# Editing a minibinder against S-adenosylmethionine decarboxylase

The target was the S-adenosylmethionine decarboxylase proenzyme from the Parcubacteria group, or possibly one domain of it. The mature enzyme serves polyamine synthesis.

Target sequence: MKKKFTKTHHIIFDAFDCNKKFLNDEKFILEILFEIPKIIKMRILSGPNLVRDYDKINPGITGFAIIDKSHISIHTFVKTREIYIDVFSCQKFDYQKIKKYLFSKLKVKPEKVETLEIKYPWEK

The site lay mainly across the target's β-strands, where aromatic and aliphatic side chains mingled with polar and acidic ones. The binder, 82 residues long, met it chiefly with two helices and the stretch between them.

Starting binder: GPEYAIEPKVLRSNLSPEEIRYVESFSLLLGAGFSAEEAMLLAAANARRILARFADKDIEFEITVRNLRTGEARTLERSRFR

The two are predicted to dock like this:
């Protein structure tokens, strides 16, 4: 009997040439962590928690939240002007709404963003 | 002080220096606000994104979650994909 797996949905939103002030602003990052769950209609179960990386070469903020059988992570790198956002869920979510929100929130040019939908082996 | 360390390490790859820095940029010290479960979930998420980001590359890496109070460590070992 073949093993069944819960279908997973995982997107990556990596943005470059971001505004350094946004990337270094804890309230700004918290707003994203609170808003994405609202957009995908999921409850926050733990967090959001933030930690600062005071690396002198590339300081930034890392945020993490557990939502309904899911999690969201954000990593910012202020000196290189980068933000890496992961949204993972066992429930389907509207990634186009998340992308639209993030483009508007970050005010970043589309050519400076890479998005990926991660496919797991059992989802072919 | 910090309670957990997340320590990525590239073991073998055909990555550029900038790509190696991308992997190593997920090195973190986590304070009292993070549980052990959250540290492991974050490390696992980072491992998955690294594999996806370099799906067309040869990469072998590990991410270790170390409890800084006890010295106890768990390593998430990921193999290369092509």
């Amino acid at each position: 009997m073949k093993k069944k797996f819960t279908k997973t949905h995982h997107i990556i939103f990596d943005a470059f040439d971001c505004n350094k002030k946004f990337l270094n602003d804890e309230k700004f990052i918290l707003e994203i962590l609170f808003e994405i769950p609202k957009i995908i209609k999921m409850r926050i179960l733990s967090g959001p928690n933030l930690v600062r990386d005071y690396d002198k070469i590339n300081p930034g903020i890392t945020g993490f939240a557990i939502i309904d059988k899911s999690h969201i992570s954000i990593h910012t790198f202020v000196k290189t002007r980068e933000i890496y956002i992961d949204v993972f869920s066992c429930q389907k979510f509207d990634y186009q709404k998340i992308k639209k929100y993030l483009f508007s929130k970050l005010k970043v040019k589309p050519e400076k963003v890479e998005t990926l939908e991660i496919k797991y082996p059992w989802e072919k | 002080g910090p309670e957990y360390a997340i320590e990525p390490k590239v073991l073998r790859s055909n990555l550029s220096p900038e790509e190696i820095r991308y992997v190593e940029s997920f090195s973190l010290l986590l304070g009292a606000g993070f549980s052990a479960e959250e540290a492991m979930l974050l490390a696992a998420a980072n491992a998955r994104r690294i594999l996806a980001r370099f799906a067309d590359k040869d990469i072998e890496f590990e991410i270790t979650v170390r409890n800084l109070r006890t010295g106890e460590a768990r390593t998430l070992e990921r193999s290369r994909f092509r």

All structures and binding changes here were computed, not measured. Each mutant carried one edit to the template, the best design up to that point.

## 1. Glutamate 38 to aspartate

Changing glutamate 38 to aspartate loosened the binder's predicted hold. From the second helix, Glu38 had hydrogen-bonded to the target's Ser46 and Asn49 and rested against Phe64 and Ile66. The mutant could not be placed reliably, but aspartate keeps the charge on a shorter chain, so reach probably mattered.

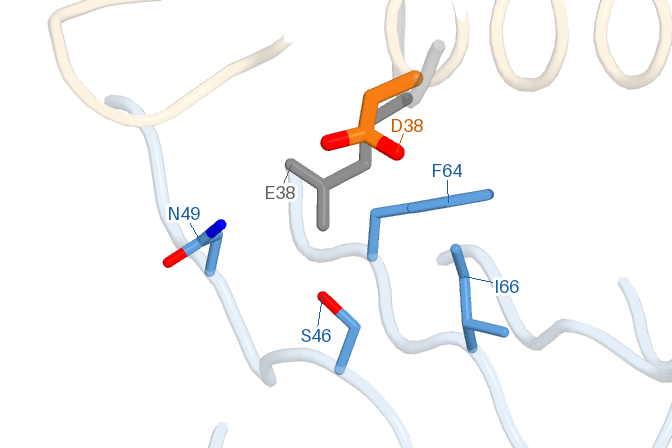
Glutamate 38 to aspartate, overlaid on the template's pose, with the old side chain gray, the new one orange, and target Ser46, Asn49, Phe64 and Ile66 blue. The close-ups each come from a single predicted structure, whose polar contacts are dashed; only those that persist from model to model count as bonds in the text.

## 2. Leucine 42 to threonine

The leucine 42 to threonine mutant was predicted to bind far less tightly than the template. Leu42, one helical turn along, had leaned on the target's Phe64. No dependable pose emerged; smaller, more polar threonine presumably covered that ring poorly.

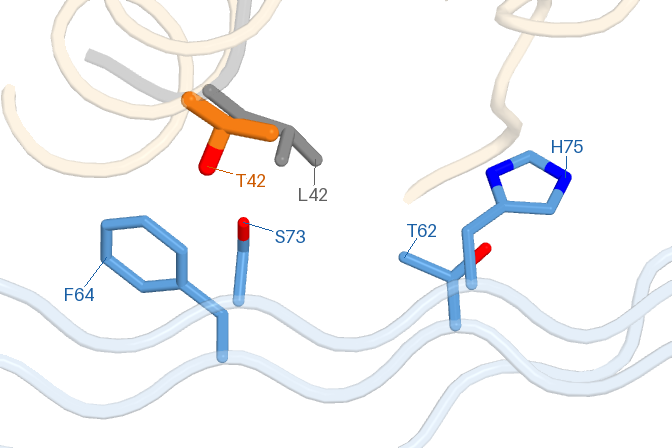
Leucine 42 to threonine, with target Thr62, Phe64, Ser73 and His75.

## 3. Phenylalanine 26 to leucine

With phenylalanine 26 changed to leucine, predicted affinity trailed the template's by a wide margin. In the first helix, Phe26 had lain against the target's His75 and Tyr84. The mutant's placement was uncertain, but leucine lacks the flat face that suits such aromatic neighbors.

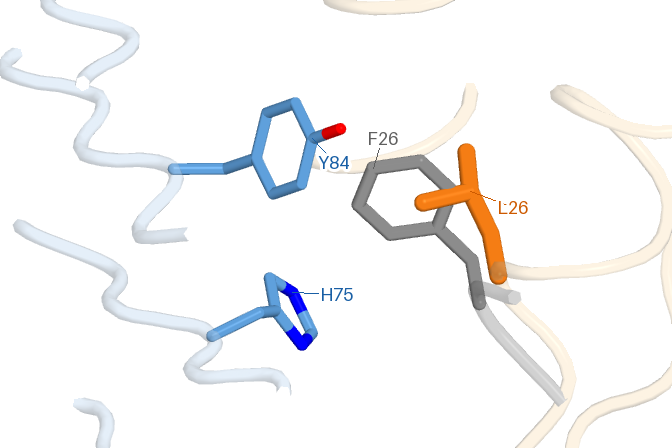
Phenylalanine 26 to leucine, with target His75 and Tyr84.

## 4. Phenylalanine 34 to valine

The model estimated that phenylalanine 34 to valine diminished binding. From a binder loop, Phe34 had spread over the target's Asn49, Leu50, Val51 and Phe64. Valine was probably too small to span this patch, though no trustworthy pose showed it.

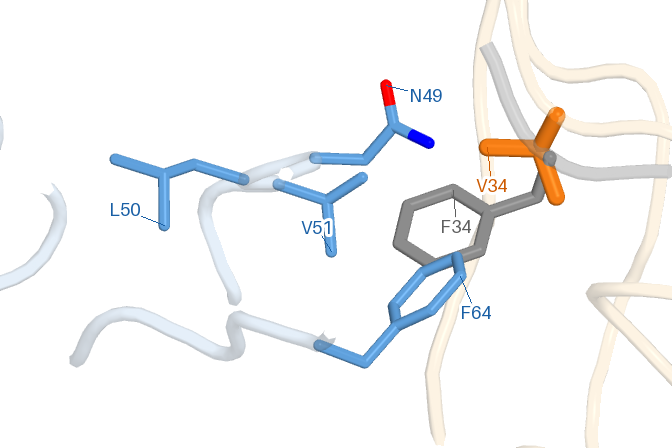
Phenylalanine 34 to valine, with target Asn49, Leu50, Val51 and Phe64.

## 5. Alanine 52 to phenylalanine

In the alanine 52 to phenylalanine mutant, predicted recognition of the target was poorer than the template's. Ala52, in the second helix, had nestled against the target's Ile118. The new arrangement was unresolved; a ring may have crowded a space suited to a methyl group.

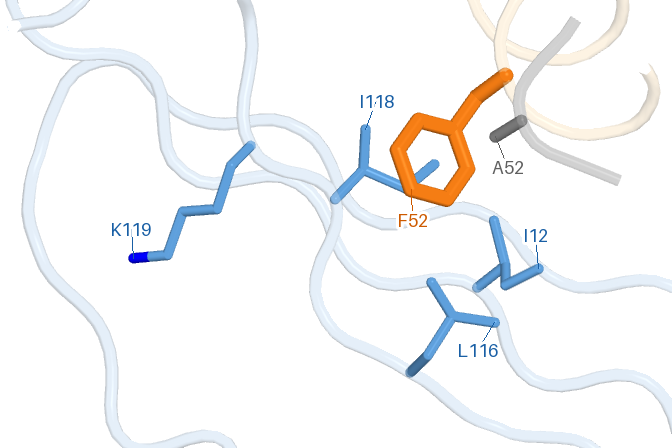
Alanine 52 to phenylalanine, with target Ile12, Leu116, Ile118 and Lys119.

## 6. Phenylalanine 26 to tyrosine

Changing phenylalanine 26 to tyrosine made the predicted hold much looser, again without a reliable pose. A ring alone was evidently insufficient beside the target's His75 and Tyr84. The added hydroxyl may have lacked room or a hydrogen-bond partner.

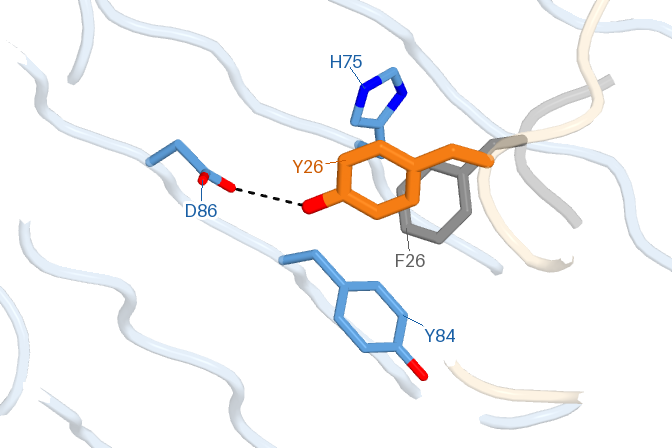
Phenylalanine 26 to tyrosine, with target His75, Tyr84 and Asp86.

## 7. Serine 25 to lysine

The serine 25 to lysine mutant was predicted to bind far more tightly than the template. Ser25, in the first helix, had touched only the target's Phe77. Lysine kept that contact, formed a salt bridge with Glu82 and hydrogen-bonded to Tyr84, while binder Leu28 gained contact with the target's His75. A long chain ending in a positive charge apparently suited an aromatic surface bordered by an acid. This mutant became the template.

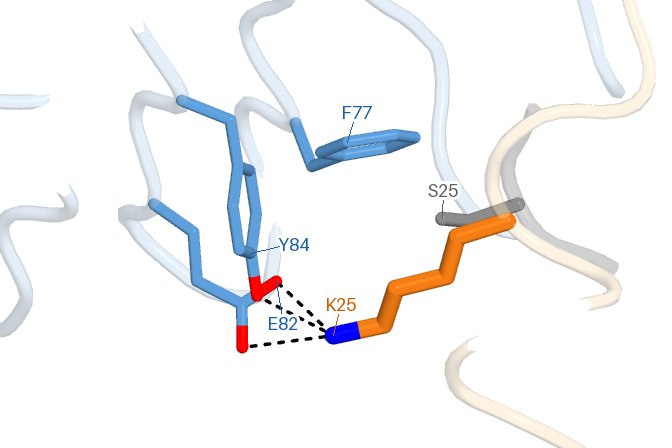
Serine 25 to lysine, with target Phe77, Glu82 and Tyr84.

## 8. Phenylalanine 26 to isoleucine

With phenylalanine 26 changed to isoleucine, predicted affinity fell far below the new template's, and the pose was again uncertain. Together with leucine and tyrosine, this suggested that the space by the target's His75 and Tyr84 favored a flat, wholly nonpolar ring.

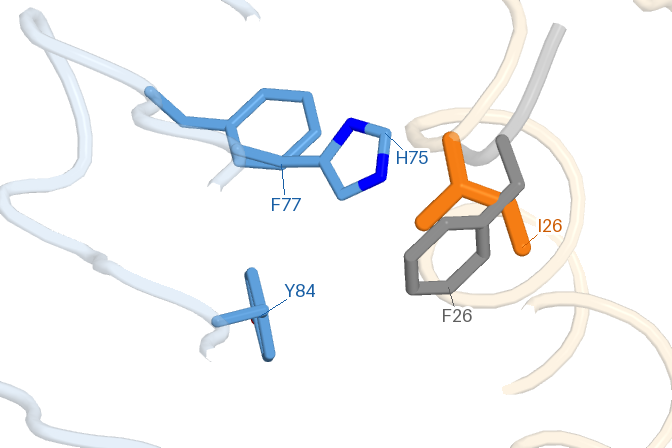
Phenylalanine 26 to isoleucine, with target His75, Phe77 and Tyr84.

## 9. Glutamate 38 to proline

The model estimated that glutamate 38 to proline diminished binding. Proline gave up the hydrogen bonds to the target's Ser46 and Asn49 and only grazed Asn49 and Phe64. Among other shifts, binder Lys25 traded its hydrogen bond to the target's Tyr84 for packing, and binder Phe34 left the target's Leu50. Like aspartate, proline probably lacked glutamate's reach.

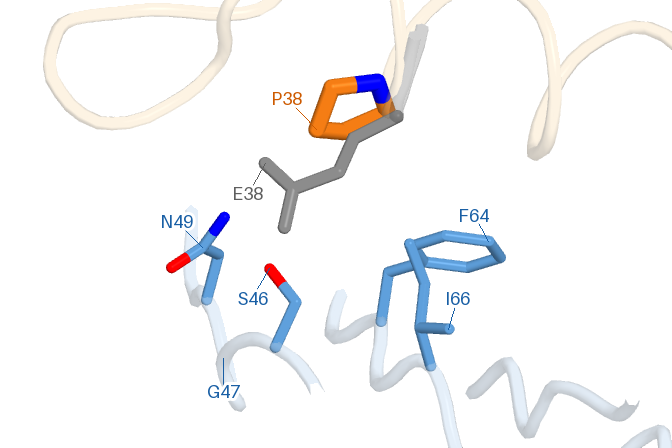
Glutamate 38 to proline, with target Ser46, Asn49, Phe64 and Ile66.

## 10. Tyrosine 22 to proline

In the tyrosine 22 to proline mutant, predicted recognition was much poorer. Tyr22 had rested on the target's Tyr84. No convincing pose was found; proline removes the ring and may also have distorted the first helix.

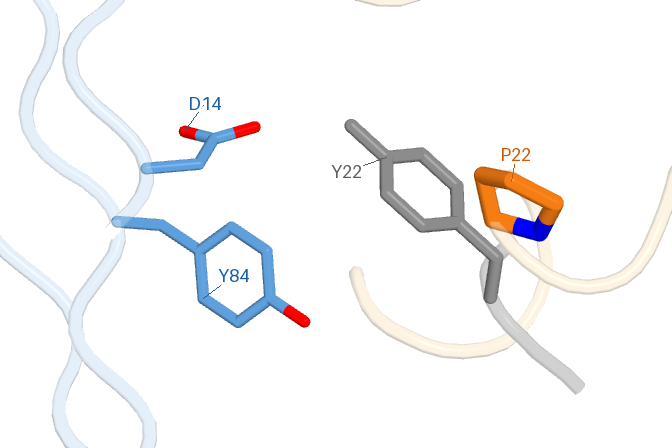
Tyrosine 22 to proline, with target Asp14 and Tyr84.

## 11. Alanine 45 to glycine

Changing alanine 45 to glycine tightened the predicted hold. In the second helix, alanine had merely brushed the target's His71, and glycine merely brushed Phe88. Binder Lys25 gained packing on the target's Tyr84 and binder Arg48 a backbone hydrogen bond with Tyr120, while binder Asn46 lost its bond to the target's His75. Removing the methyl perhaps let the helix settle differently, though the contacts offered no clear explanation. The edit was carried forward.

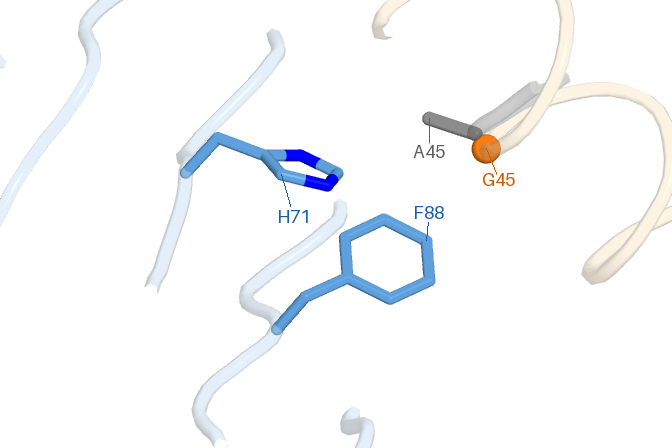
Alanine 45 to glycine, with target His71 and Phe88.

## 12. Glycine 33 to lysine

The glycine 33 to lysine mutant was predicted to bind more tightly than the template. Either residue in this loop made the same backbone hydrogen bond with the target's Asn49, so no new side-chain contact explained the gain. Elsewhere, binder Asn46 regained the target's His75 and binder Ala55 met Trp122, while hydrogen bonds from binder Glu38 to Asn49 and binder Arg48 to Tyr120 disappeared. This mutant became the template.

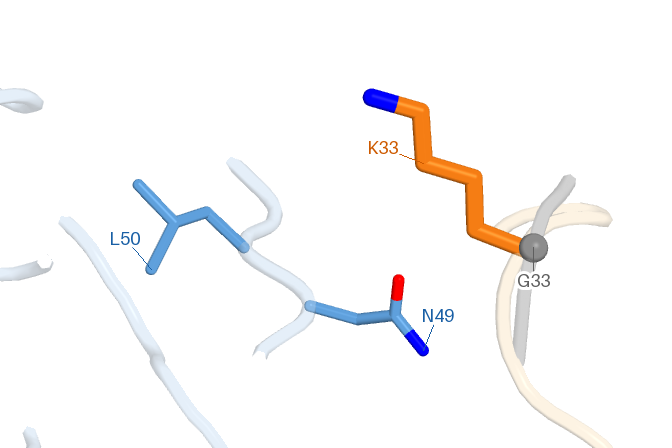
Glycine 33 to lysine, with target Asn49 and Leu50.

## 13. Arginine 53 to lysine

With arginine 53 changed to lysine, predicted affinity roughly equaled the template's. Arg53, in the second helix, had paired with the target's Asp14 and Glu114 in the starting design but no longer had a steady partner. Lysine formed a salt bridge with Glu114, perhaps too exposed to water to add much. Arginine stayed.

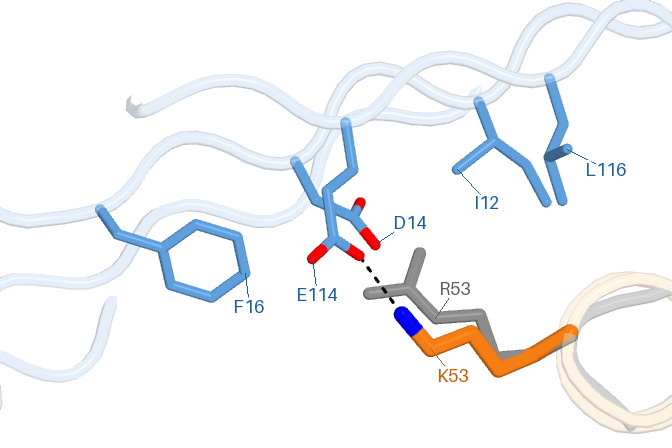
Arginine 53 to lysine, with target Asp14, Glu114 and Leu116.

## 14. Phenylalanine 34 to glutamine

The model estimated that phenylalanine 34 to glutamine greatly diminished binding. The ring had covered the target's Asn49, Leu50 and Val51, whereas glutamine only skimmed Asn49 and Val51. Binder Asn46 and Ala55 also lost their contacts. Read alongside valine, this suggested a need for both bulk and nonpolar surface.

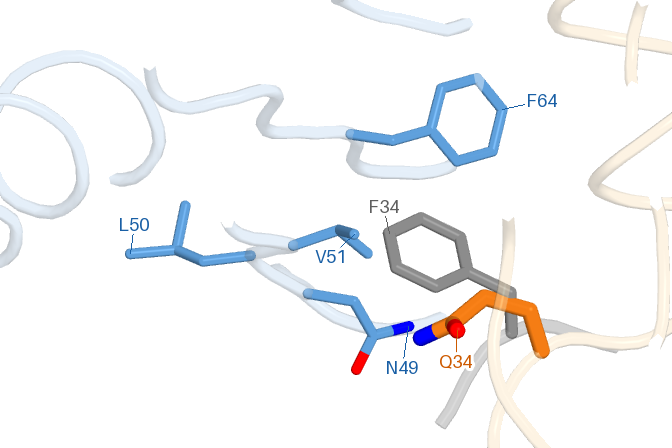
Phenylalanine 34 to glutamine, with target Asn49, Leu50, Val51 and Phe64.

## 15. Tyrosine 22 to histidine

In the tyrosine 22 to histidine mutant, predicted recognition was about equal to the template's. Histidine still lay against the target's Tyr84, and binder Phe26 gained the target's Phe77, although binder Asn46 and Ala55 lost their contacts. Unlike proline, another aromatic ring seemed adequate here. Tyrosine was retained.

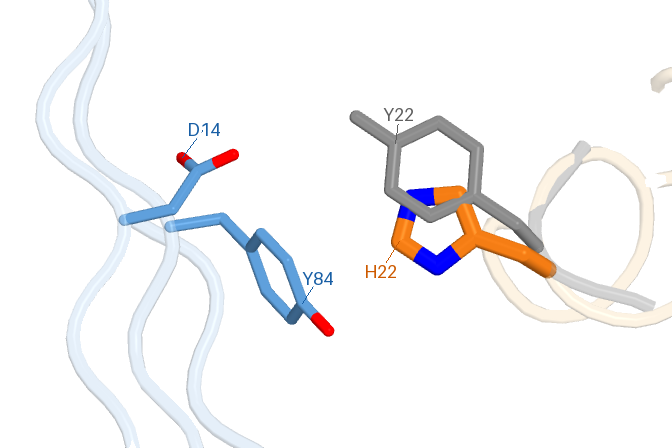
Tyrosine 22 to histidine, with target Asp14 and Tyr84.

## 16. Leucine 41 to glutamine

Changing leucine 41 to glutamine left the predicted hold about the same. This second-helix position exchanged packing on the target's Phe64, Ile66 and His71 for a hydrogen bond to His71. Binder Phe34 picked up the target's Phe64, and binder Lys25 gained a backbone hydrogen bond with the target's Lys56. Gains and losses may have balanced, and leucine stayed.

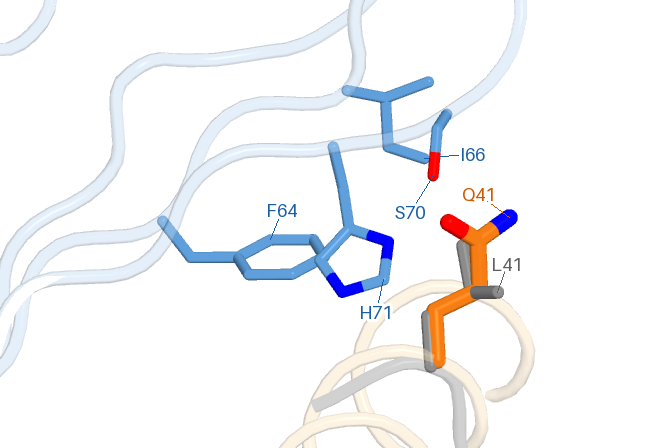
Leucine 41 to glutamine, with target Phe64, Ile66 and His71.

## What the predictions favored

The best design combined serine 25 to lysine, alanine 45 to glycine and glycine 33 to lysine. It was predicted to bind far better than the starting design, with a confidently modelled interface.

Final binder: GPEYAIEPKVLRSNLSPEEIRYVEKFSLLLGAKFSAEEAMLLAAGNARRILARFADKDIEFEITVRNLRTGEARTLERSRFR

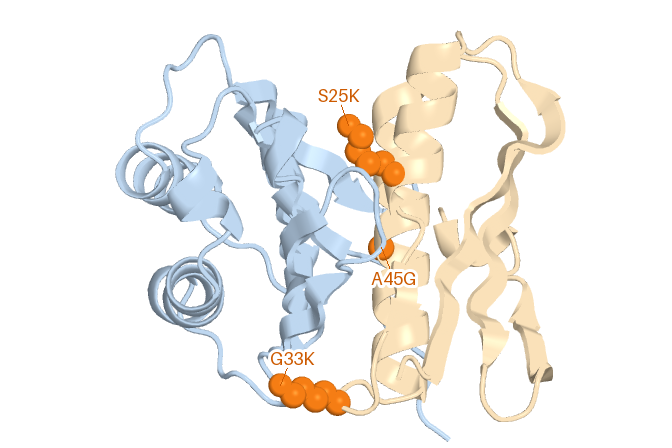
The final complex, with the target pale blue, the binder pale orange, and side chains that differ from the start as orange spheres.

The predictions favored nonpolar cover for the target's strands: binder Phe26 against His75 and Tyr84, binder Phe34 over Leu50 and Val51, and binder Leu42 on Phe64. Binder position 22 accepted tyrosine or histidine, and position 41 leucine or glutamine.

They also favored long, charged side chains: binder Lys25 reaching the target's Glu82, and binder Glu38 reaching Ser46. Binder Arg49 paired with the target's Asp14 and Asp86 but was never edited. Small residues suited binder positions 45 and 52, and lysine suited 33 for unclear reasons.

On these predictions, a binder should avoid replacing Phe26 even with close relatives, shortening Glu38, making positions 34 or 42 smaller or more polar, adding a bulky ring at 52, or placing proline at 22.